The target is a DUF503 domain-containing protein from Alkalibaculum, possibly a single domain of it: MVALICQVEMRIQDATTLKEKRSVVKSIIERTKKKHFISIIESDFQDFWQKSQLSFAFCSLNLKDADKKLNNILDYIESNPYIEVYDIQREEVHL

The starting binder was a 112-residue nanobody: EVQLVESGGGLVQAGGSLRLSCVASGITIGNARMAWYRQPPGNERDWVATIGPKNTFYADSVKGRFTVSRDNAKNTLYLQMNSLEPEDTATYYCWDLRRFIWGQGTLVTVSS

Modelled complex:
């Protein structure tokens, strides 16, 4: 069994207020959670209108399946036209 | 097999300039999100800069001094480093954001 923890940092394009940023981020979190059934939160930059950090985690039977799921989640997040990802970090735990 | 090979590091005086290169094989970097990271001696790896299909992004500590670029004909990523400071001393790594594979890195030492 392997667990992946991933952090994604992104710019929020064209947001000029915290309200606009939070609407985009909330939408990403809720849709990604529903699509992929993962734990996902905004983990930093909550008070910044121009950027956000999202953290998510999930379990898989093996690293190969975990990598496939991670790539699908990242493809989904990166497809959002309101953001640009500029940093991705991951950690894995094997049990 | 995907490989990223960094080069161009060395010893440089504070205020000097250096250009790092990262030659990619096994992937085409032209549409990838590519980044530079650095690891100062005895410290964790820090993000430096990212080049995506449309935009570039810089850490606050290097903004205005460093420029990331790529030459798709040579499948090569560059980091132009100007106005170097001793705090820029680190091993520099290039990285494909999605592949999670590190090269050996290239050492930059900035003397005061």
């Amino acid at each position: 069994m392997v667990a992946l923890i991933c952090q994604v940092e992104m710019r929020i394009q064209d947001a000029t207020t915290l309200k606009e940023k939070r609407s985009v981020v909330k939408s990403i979190i809720e849709r990604t959670k529903k699509k992929h059934f993962i734990s996902i939160i905004e983990s930093d930059f909550q008070d910044f209108w121009q950027k956000s950090q999202l953290s998510f985690a999930f379990c898989s039977l093996n690293l190969k399946d975990a990598d496939k799921k991670l790539n699908n989640i990242l493809d989904y997040i990166e497809s959002n036209p309101y953001i640009e990802v500029y940093d991705i970090q991951r950690e894995e735990v094997h049990l | 097999e995907v490989q990223l090979v960094e080069s161009g590091g060395g010893l440089v005086q504070a205020g000097g300039s250096l250009r790092l290169s990262c030659v990619a094989s096994g992937i085409t970097i032209g549409n990838a999100r590519m980044a530079w990271y650095r690891q100062p001696p005895g410290n964790e790896r820090d993000w430096v800069a990212t080049i995506g299909p449309k935009n570039t992004f810089y850490a606050d500590s290097v903004k205005g001094r460093f420029t990331v670029s790529r030459d798709n004909a040579k499948n090569t990523l560059y980091l132009q480093m100007n106005s170097l400071e001793p705090e820029d001393t680190a091993t520099y790594y290039c990285w494909d954001l999605r592949r999670f594979i590190w090269g050996q890195g290239t050492l930059v030492t900035v003397s005061s």

The site combined a target helix bearing N71, L74, D75 and E78, a strand stretch from I83 to R90, and nearby R11 and Q13. Initially the binder's R33 and R98 paired with the helix's acids, while its Y37, W47, T50, N55, F57, L97 and F100 met the strand. Numbering is sequential along each chain, not by an antibody scheme, and all mutations are in the binder. Every structure and change in binding here was computed rather than measured.

Trial 1 changed T to Y at position 50, F to Y at position 57, L to N at position 97 and R to N at position 98. Predicted binding was much weaker, and the model could not place the binder reliably. Asparagine lacks both the charge R98 offered to target D75 and E78 and the nonpolar surface L97 laid against target Y86 and I88, though no single mutation can be blamed.

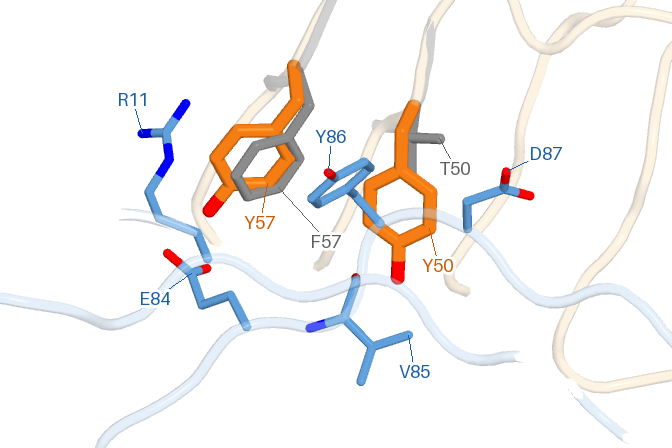
F to Y at position 57 and T to Y at position 50, overlaid on the earlier pose, with old side chains gray, new ones orange, and target residues including R11, E84 and Y86 blue. These views use one predicted model apiece and draw its polar contacts as dashes; the discussion ignores those that don't recur across predictions.

Trial 2 changed R to Y at position 33, in CDR1. The modelled interaction got weaker. The tyrosine touched and hydrogen-bonded to target E84, which apparently did not repay the lost salt bridge to target E78.

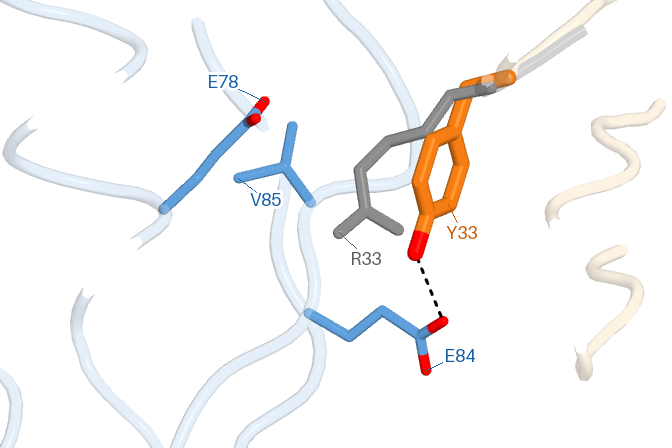
R to Y at position 33, with target E78, E84 and V85.

Trial 3 changed N to Q at position 55, L to P at position 97 and F to G at position 100. It underperformed in silico. Q55 lost the hydrogen bond to target E84, P97 retained only target I88, and G100 gave up target L70 and I88. New contacts from binder R33 and W95 seemingly could not replace that nonpolar cover.

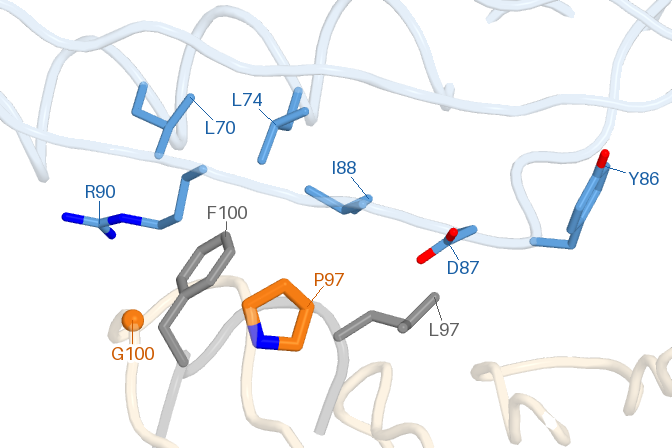
L to P at position 97 and F to G at position 100, with target L70, Y86 and I88.

Trial 4 changed L to H at position 97, R to N at position 98 and F to I at position 100. The variant was far less likely to bind, by the model, and had no dependable placement. Removing CDR3's charge facing the acidic helix while reshaping both hydrophobic neighbors may have left the loop without an anchor.

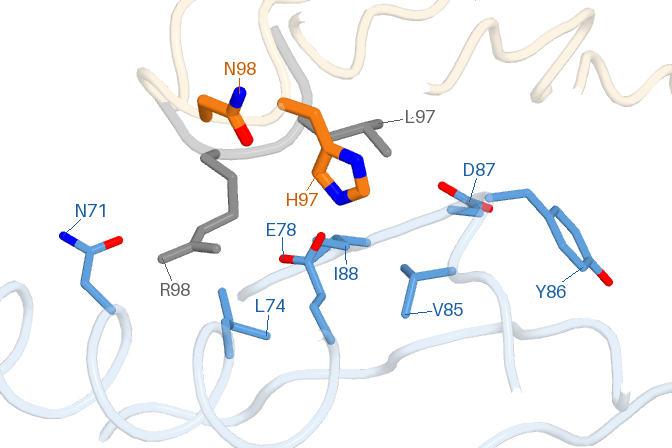
L to H at position 97 and R to N at position 98, overlaid on the earlier pose near target E78 and I88.

Trial 5 changed F to L at position 57, in CDR2. Predicted binding was stronger, and this became the incumbent. Leucine lay against the same target residues, R11, E84 and Y86, so a ring was not required here. Elsewhere, binder F100 reached target Q89 while Y37 and W47 of the binder lost contacts. These shifts do not clearly explain the gain.

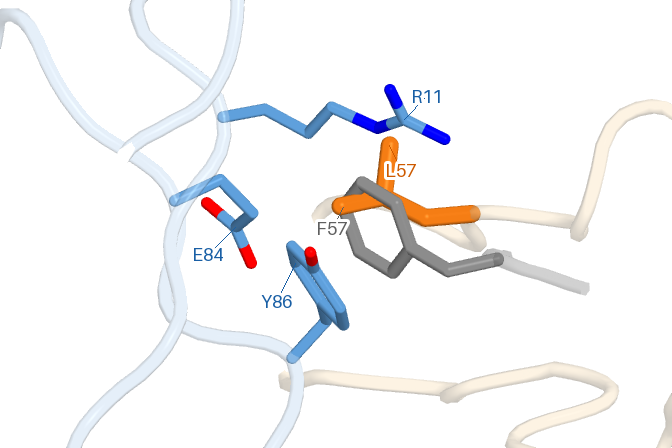
F to L at position 57, with target R11, E84 and Y86.

Trial 6 changed P to L at position 53. The variant underperformed the incumbent in silico. Neither residue made lasting contact with the target, so the effect was probably indirect. Binder R33 lost a salt bridge it had acquired with target E84, although binder Y37 regained a hydrogen bond to target Q89.

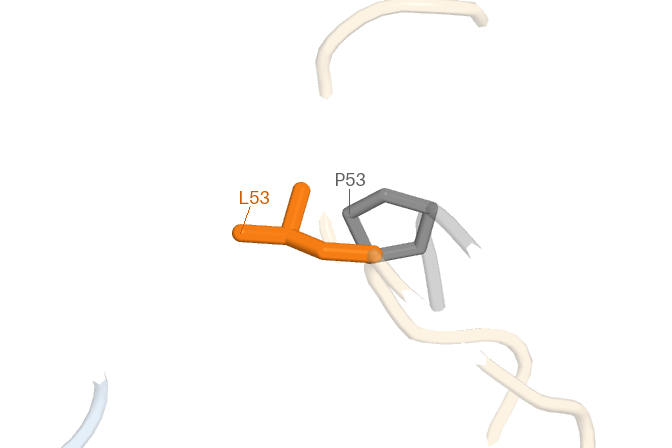
P to L at position 53, with no target residue close enough to draw.

Trial 7 changed R to Y at position 33, N to P at position 55, L to E at position 57 and L to I at position 97. The modelled interaction got much weaker, with no trustworthy arrangement. Losing R33's salt bridges and placing an acid near target E84 both plausibly worked against this acidic surface.

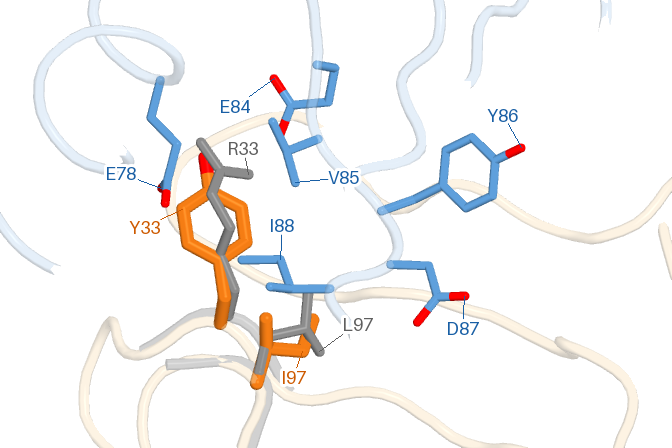
L to I at position 97 and R to Y at position 33, overlaid on the earlier pose near target E78, E84 and Y86.

Trial 8 changed T to A at position 50, L to R at position 57, L to I at position 97 and F to T at position 100. Predicted binding fell sharply, and the binder's position was uncertain. Alanine lacks the hydroxyl with which T50 could bond to the target's Y86 backbone, and R57 may have been repelled by target R11.

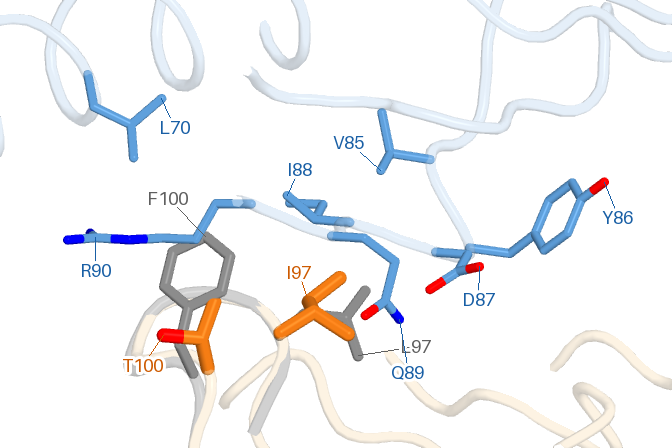
F to T at position 100 and L to I at position 97, overlaid on the earlier pose near target I88 and R90.

Trial 9 changed P to L at position 53, K to R at position 54 and L to Y at position 57. It outperformed the incumbent in silico and replaced it. The pose shifted, and the binder backbone at positions 53 to 55 now hydrogen-bonded to target E84. R54 bonded to the target's I83 backbone, where lysine had made no lasting contact. Y57 kept leucine's contacts and added hydrogen bonds to target Q13 and E84. Since L53 alone had been unfavorable, the gain presumably came from its partners or from the combination.

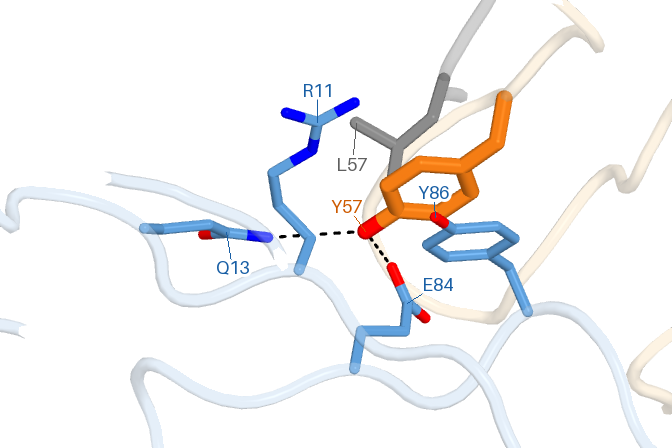
L to Y at position 57, with target R11, Q13, E84 and Y86.

Trial 10 changed L to E at position 53, N to V at position 55 and Y to W at position 57. The modelled interaction became far weaker. Tryptophan covered the same target residues as tyrosine but lacked its hydrogen bonds, and positions 53 to 55 lost their backbone bonds to target E84. An added acid and a branched valine may have disturbed the loop's fit around that glutamate.

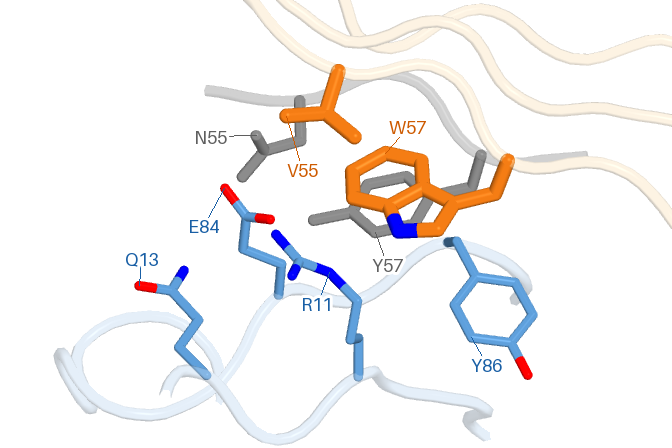
Y to W at position 57 and N to V at position 55, with target Q13 and E84.

Trial 11 changed G to I at position 52, L to F at position 53, R to K at position 54 and L to I at position 97. Binding was much less likely, by the model. I52 touched target E84, but F53 and K54 lost contact with the target, suggesting that bulk at position 52 displaced the loop. I97 also left target Y86.

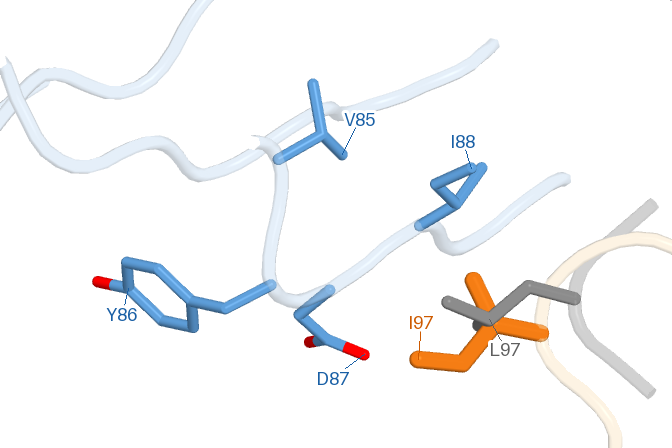
L to I at position 97, with target Y86 and I88.

Trial 12 changed T to D at position 28, N to S at position 31, N to G at position 55 and W to L at position 95. Predicted binding was stronger, making this the incumbent. D28, S31 and L95 had no persistent target contacts, and G55 kept the backbone bond to target E84. Binder R54 gained target P81 and the E78 backbone, while binder F100 left the helix. Glycine may have eased the CDR2 turn, but its contribution was not isolated.

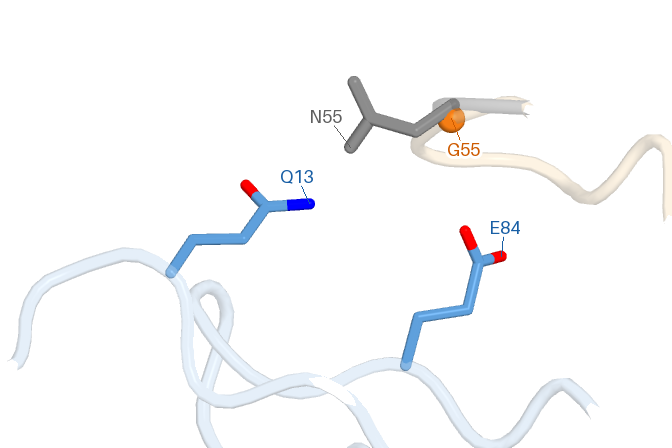
N to G at position 55, with target Q13 and E84.

Trial 13 changed G to R at position 52, R to K at position 54 and L to M at position 97. It badly underperformed in silico, without a reliable binding geometry. R54 had bonded to the target backbone at E78, N80 and I83, a spread that lysine's single amino group would struggle to match. R52 may also have crowded the loop.

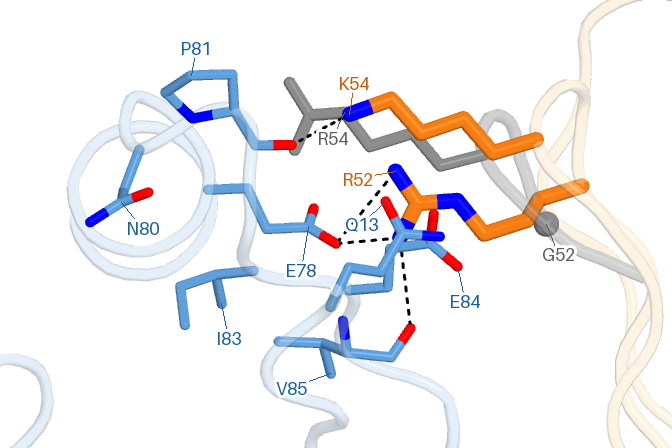
R to K at position 54 and G to R at position 52, with target E78, N80, I83 and E84.

Trial 14 changed T to D at position 50, G to Y at position 52 and Y to R at position 57. Predicted binding was far weaker, and no placement was convincing. Charges replaced two residues that had rested against target Y86, and a ring entered where glycine had sat near target E84. Any of these could have mattered.

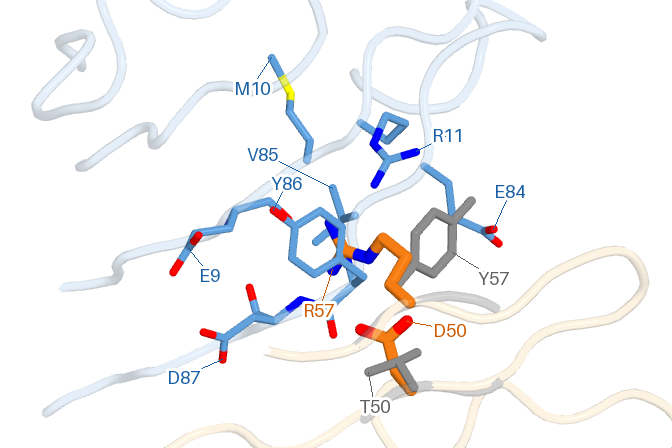
Y to R at position 57 and T to D at position 50, overlaid on the earlier pose near target R11 and Y86.

Trial 15 restored starting residues: L to P at position 53, R to K at position 54, G to N at position 55 and Y to F at position 57. The modelled interaction got much weaker. F57 kept the nonpolar contacts but, lacking a hydroxyl, lost the bonds to target Q13 and E84. K54 bonded only to the target's P81 backbone, and the loop's backbone grip on target E84 disappeared, suggesting that this polar network mattered.

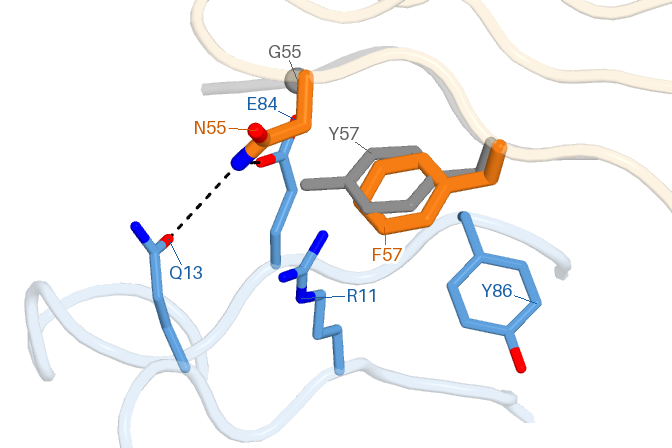
Y to F at position 57 and G to N at position 55, with target Q13, E84 and Y86.

Trial 16 changed R to G at position 54, Y to K at position 57, L to Y at position 97 and R to Q at position 98. The model made binding far less likely and left the pose unresolved. R54's backbone partners and R98's salt bridges to target D75 and E78 were probably out of reach together, weakening both loops.

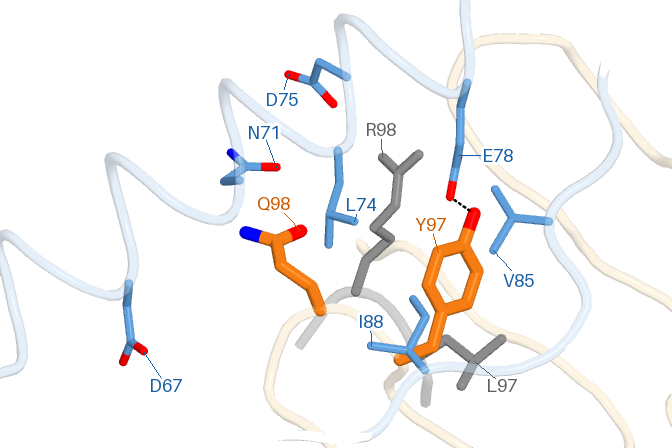
R to Q at position 98 and L to Y at position 97, with target D75, E78 and I88.

Trial 17 changed L to V at position 53, Y to G at position 57 and L to Y at position 97. Predicted binding dropped steeply, with no credible docking. Glycine offered nothing to cover target R11, E84 and Y86, and Y97 may have fitted poorly in leucine's place.

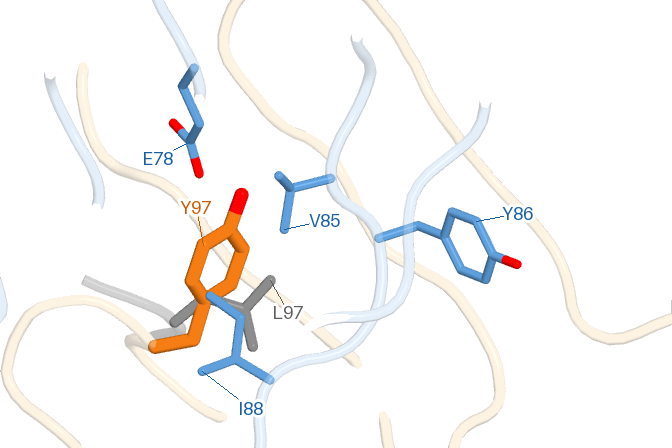
L to Y at position 97, with target V85, Y86 and I88.

Trial 18 changed G to K at position 55, Y to M at position 57 and F to Q at position 100. It underperformed by a wide margin in silico. The pose shifted, K55 lost the backbone bond to target E84, and M57 made neither of tyrosine's hydrogen bonds. Q100 bonded to the target's I88 backbone and new salt bridges formed, but binder Y37 and W47 lost their bonds to the strand's backbone, apparently a poor exchange.

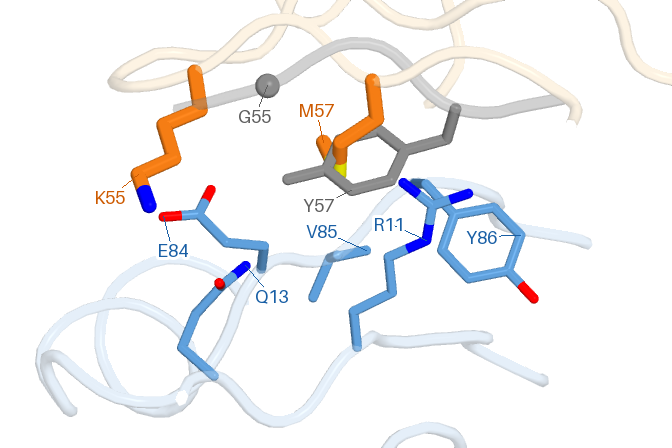
Y to M at position 57 and G to K at position 55, with target R11, E84 and Y86.

Trial 19 changed R to N at position 33, R to Y at position 54 and L to F at position 97. The modelled interaction was much weaker. F97 touched more of the strand and N33 bonded to the target's V85 backbone. However, the salt bridge to target E78 vanished, and Y54 reproduced none of arginine's bonds to the target backbone, losses that probably outweighed the extra packing.

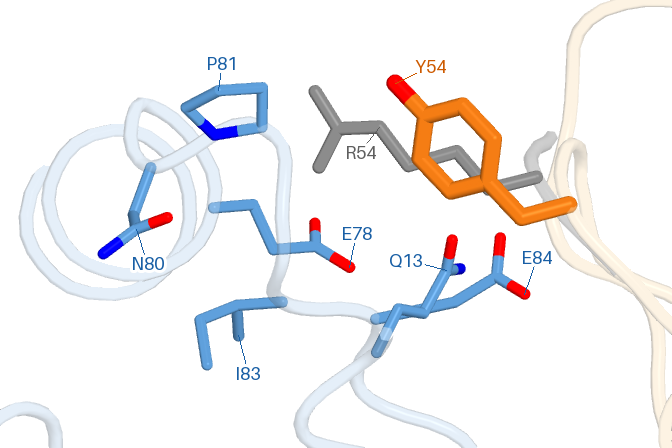
R to Y at position 54, with target E78, N80, I83 and E84.

The best design came from trial 12 and carried D28, S31, L53, R54, G55, Y57 and L95. Its predicted binding was much stronger than the start's, with a confidently modelled interface: EVQLVESGGGLVQAGGSLRLSCVASGIDIGSARMAWYRQPPGNERDWVATIGLRGTYYADSVKGRFTVSRDNAKNTLYLQMNSLEPEDTATYYCLDLRRFIWGQGTLVTVSS

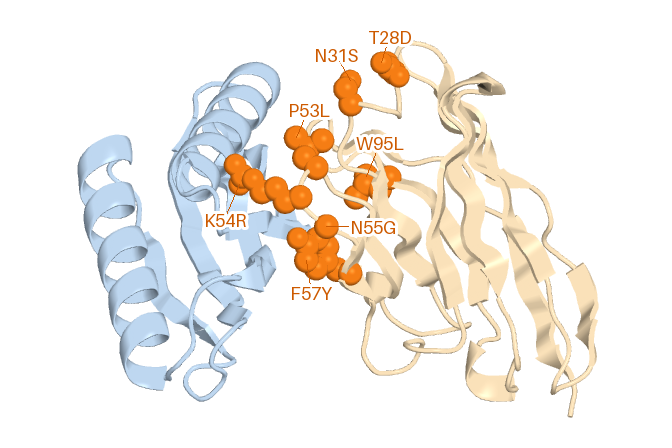
The final complex, with the target pale blue, the binder pale orange and side chains that differ from the start as orange spheres.

The predictions favor a binder that grips target E84 with CDR2 and meets the acidic helix with arginines. In CDR2, that means glycine at position 52, a backbone at positions 53 to 55 that can bond to E84, and arginine at position 54 to reach the target backbone from E78 to I83. Position 57 needs to cover target R11 and Y86, with tyrosine adding bonds to Q13 and E84 in this loop arrangement. Binder R33 and R98 supply the charge for target E78 and D75. Along the target strand, the favored binder residues are Y37, W47 and T50 for backbone hydrogen bonds, L97 against Y86 and I88, and F100 against R90.

The predictions argue against removing those arginines, even for lysine at position 54, and against bulk at position 52, charge at position 57 or replacing L97. Most of these warnings come from combined mutations, so they are less certain than the isolated preference for arginine over tyrosine at position 33.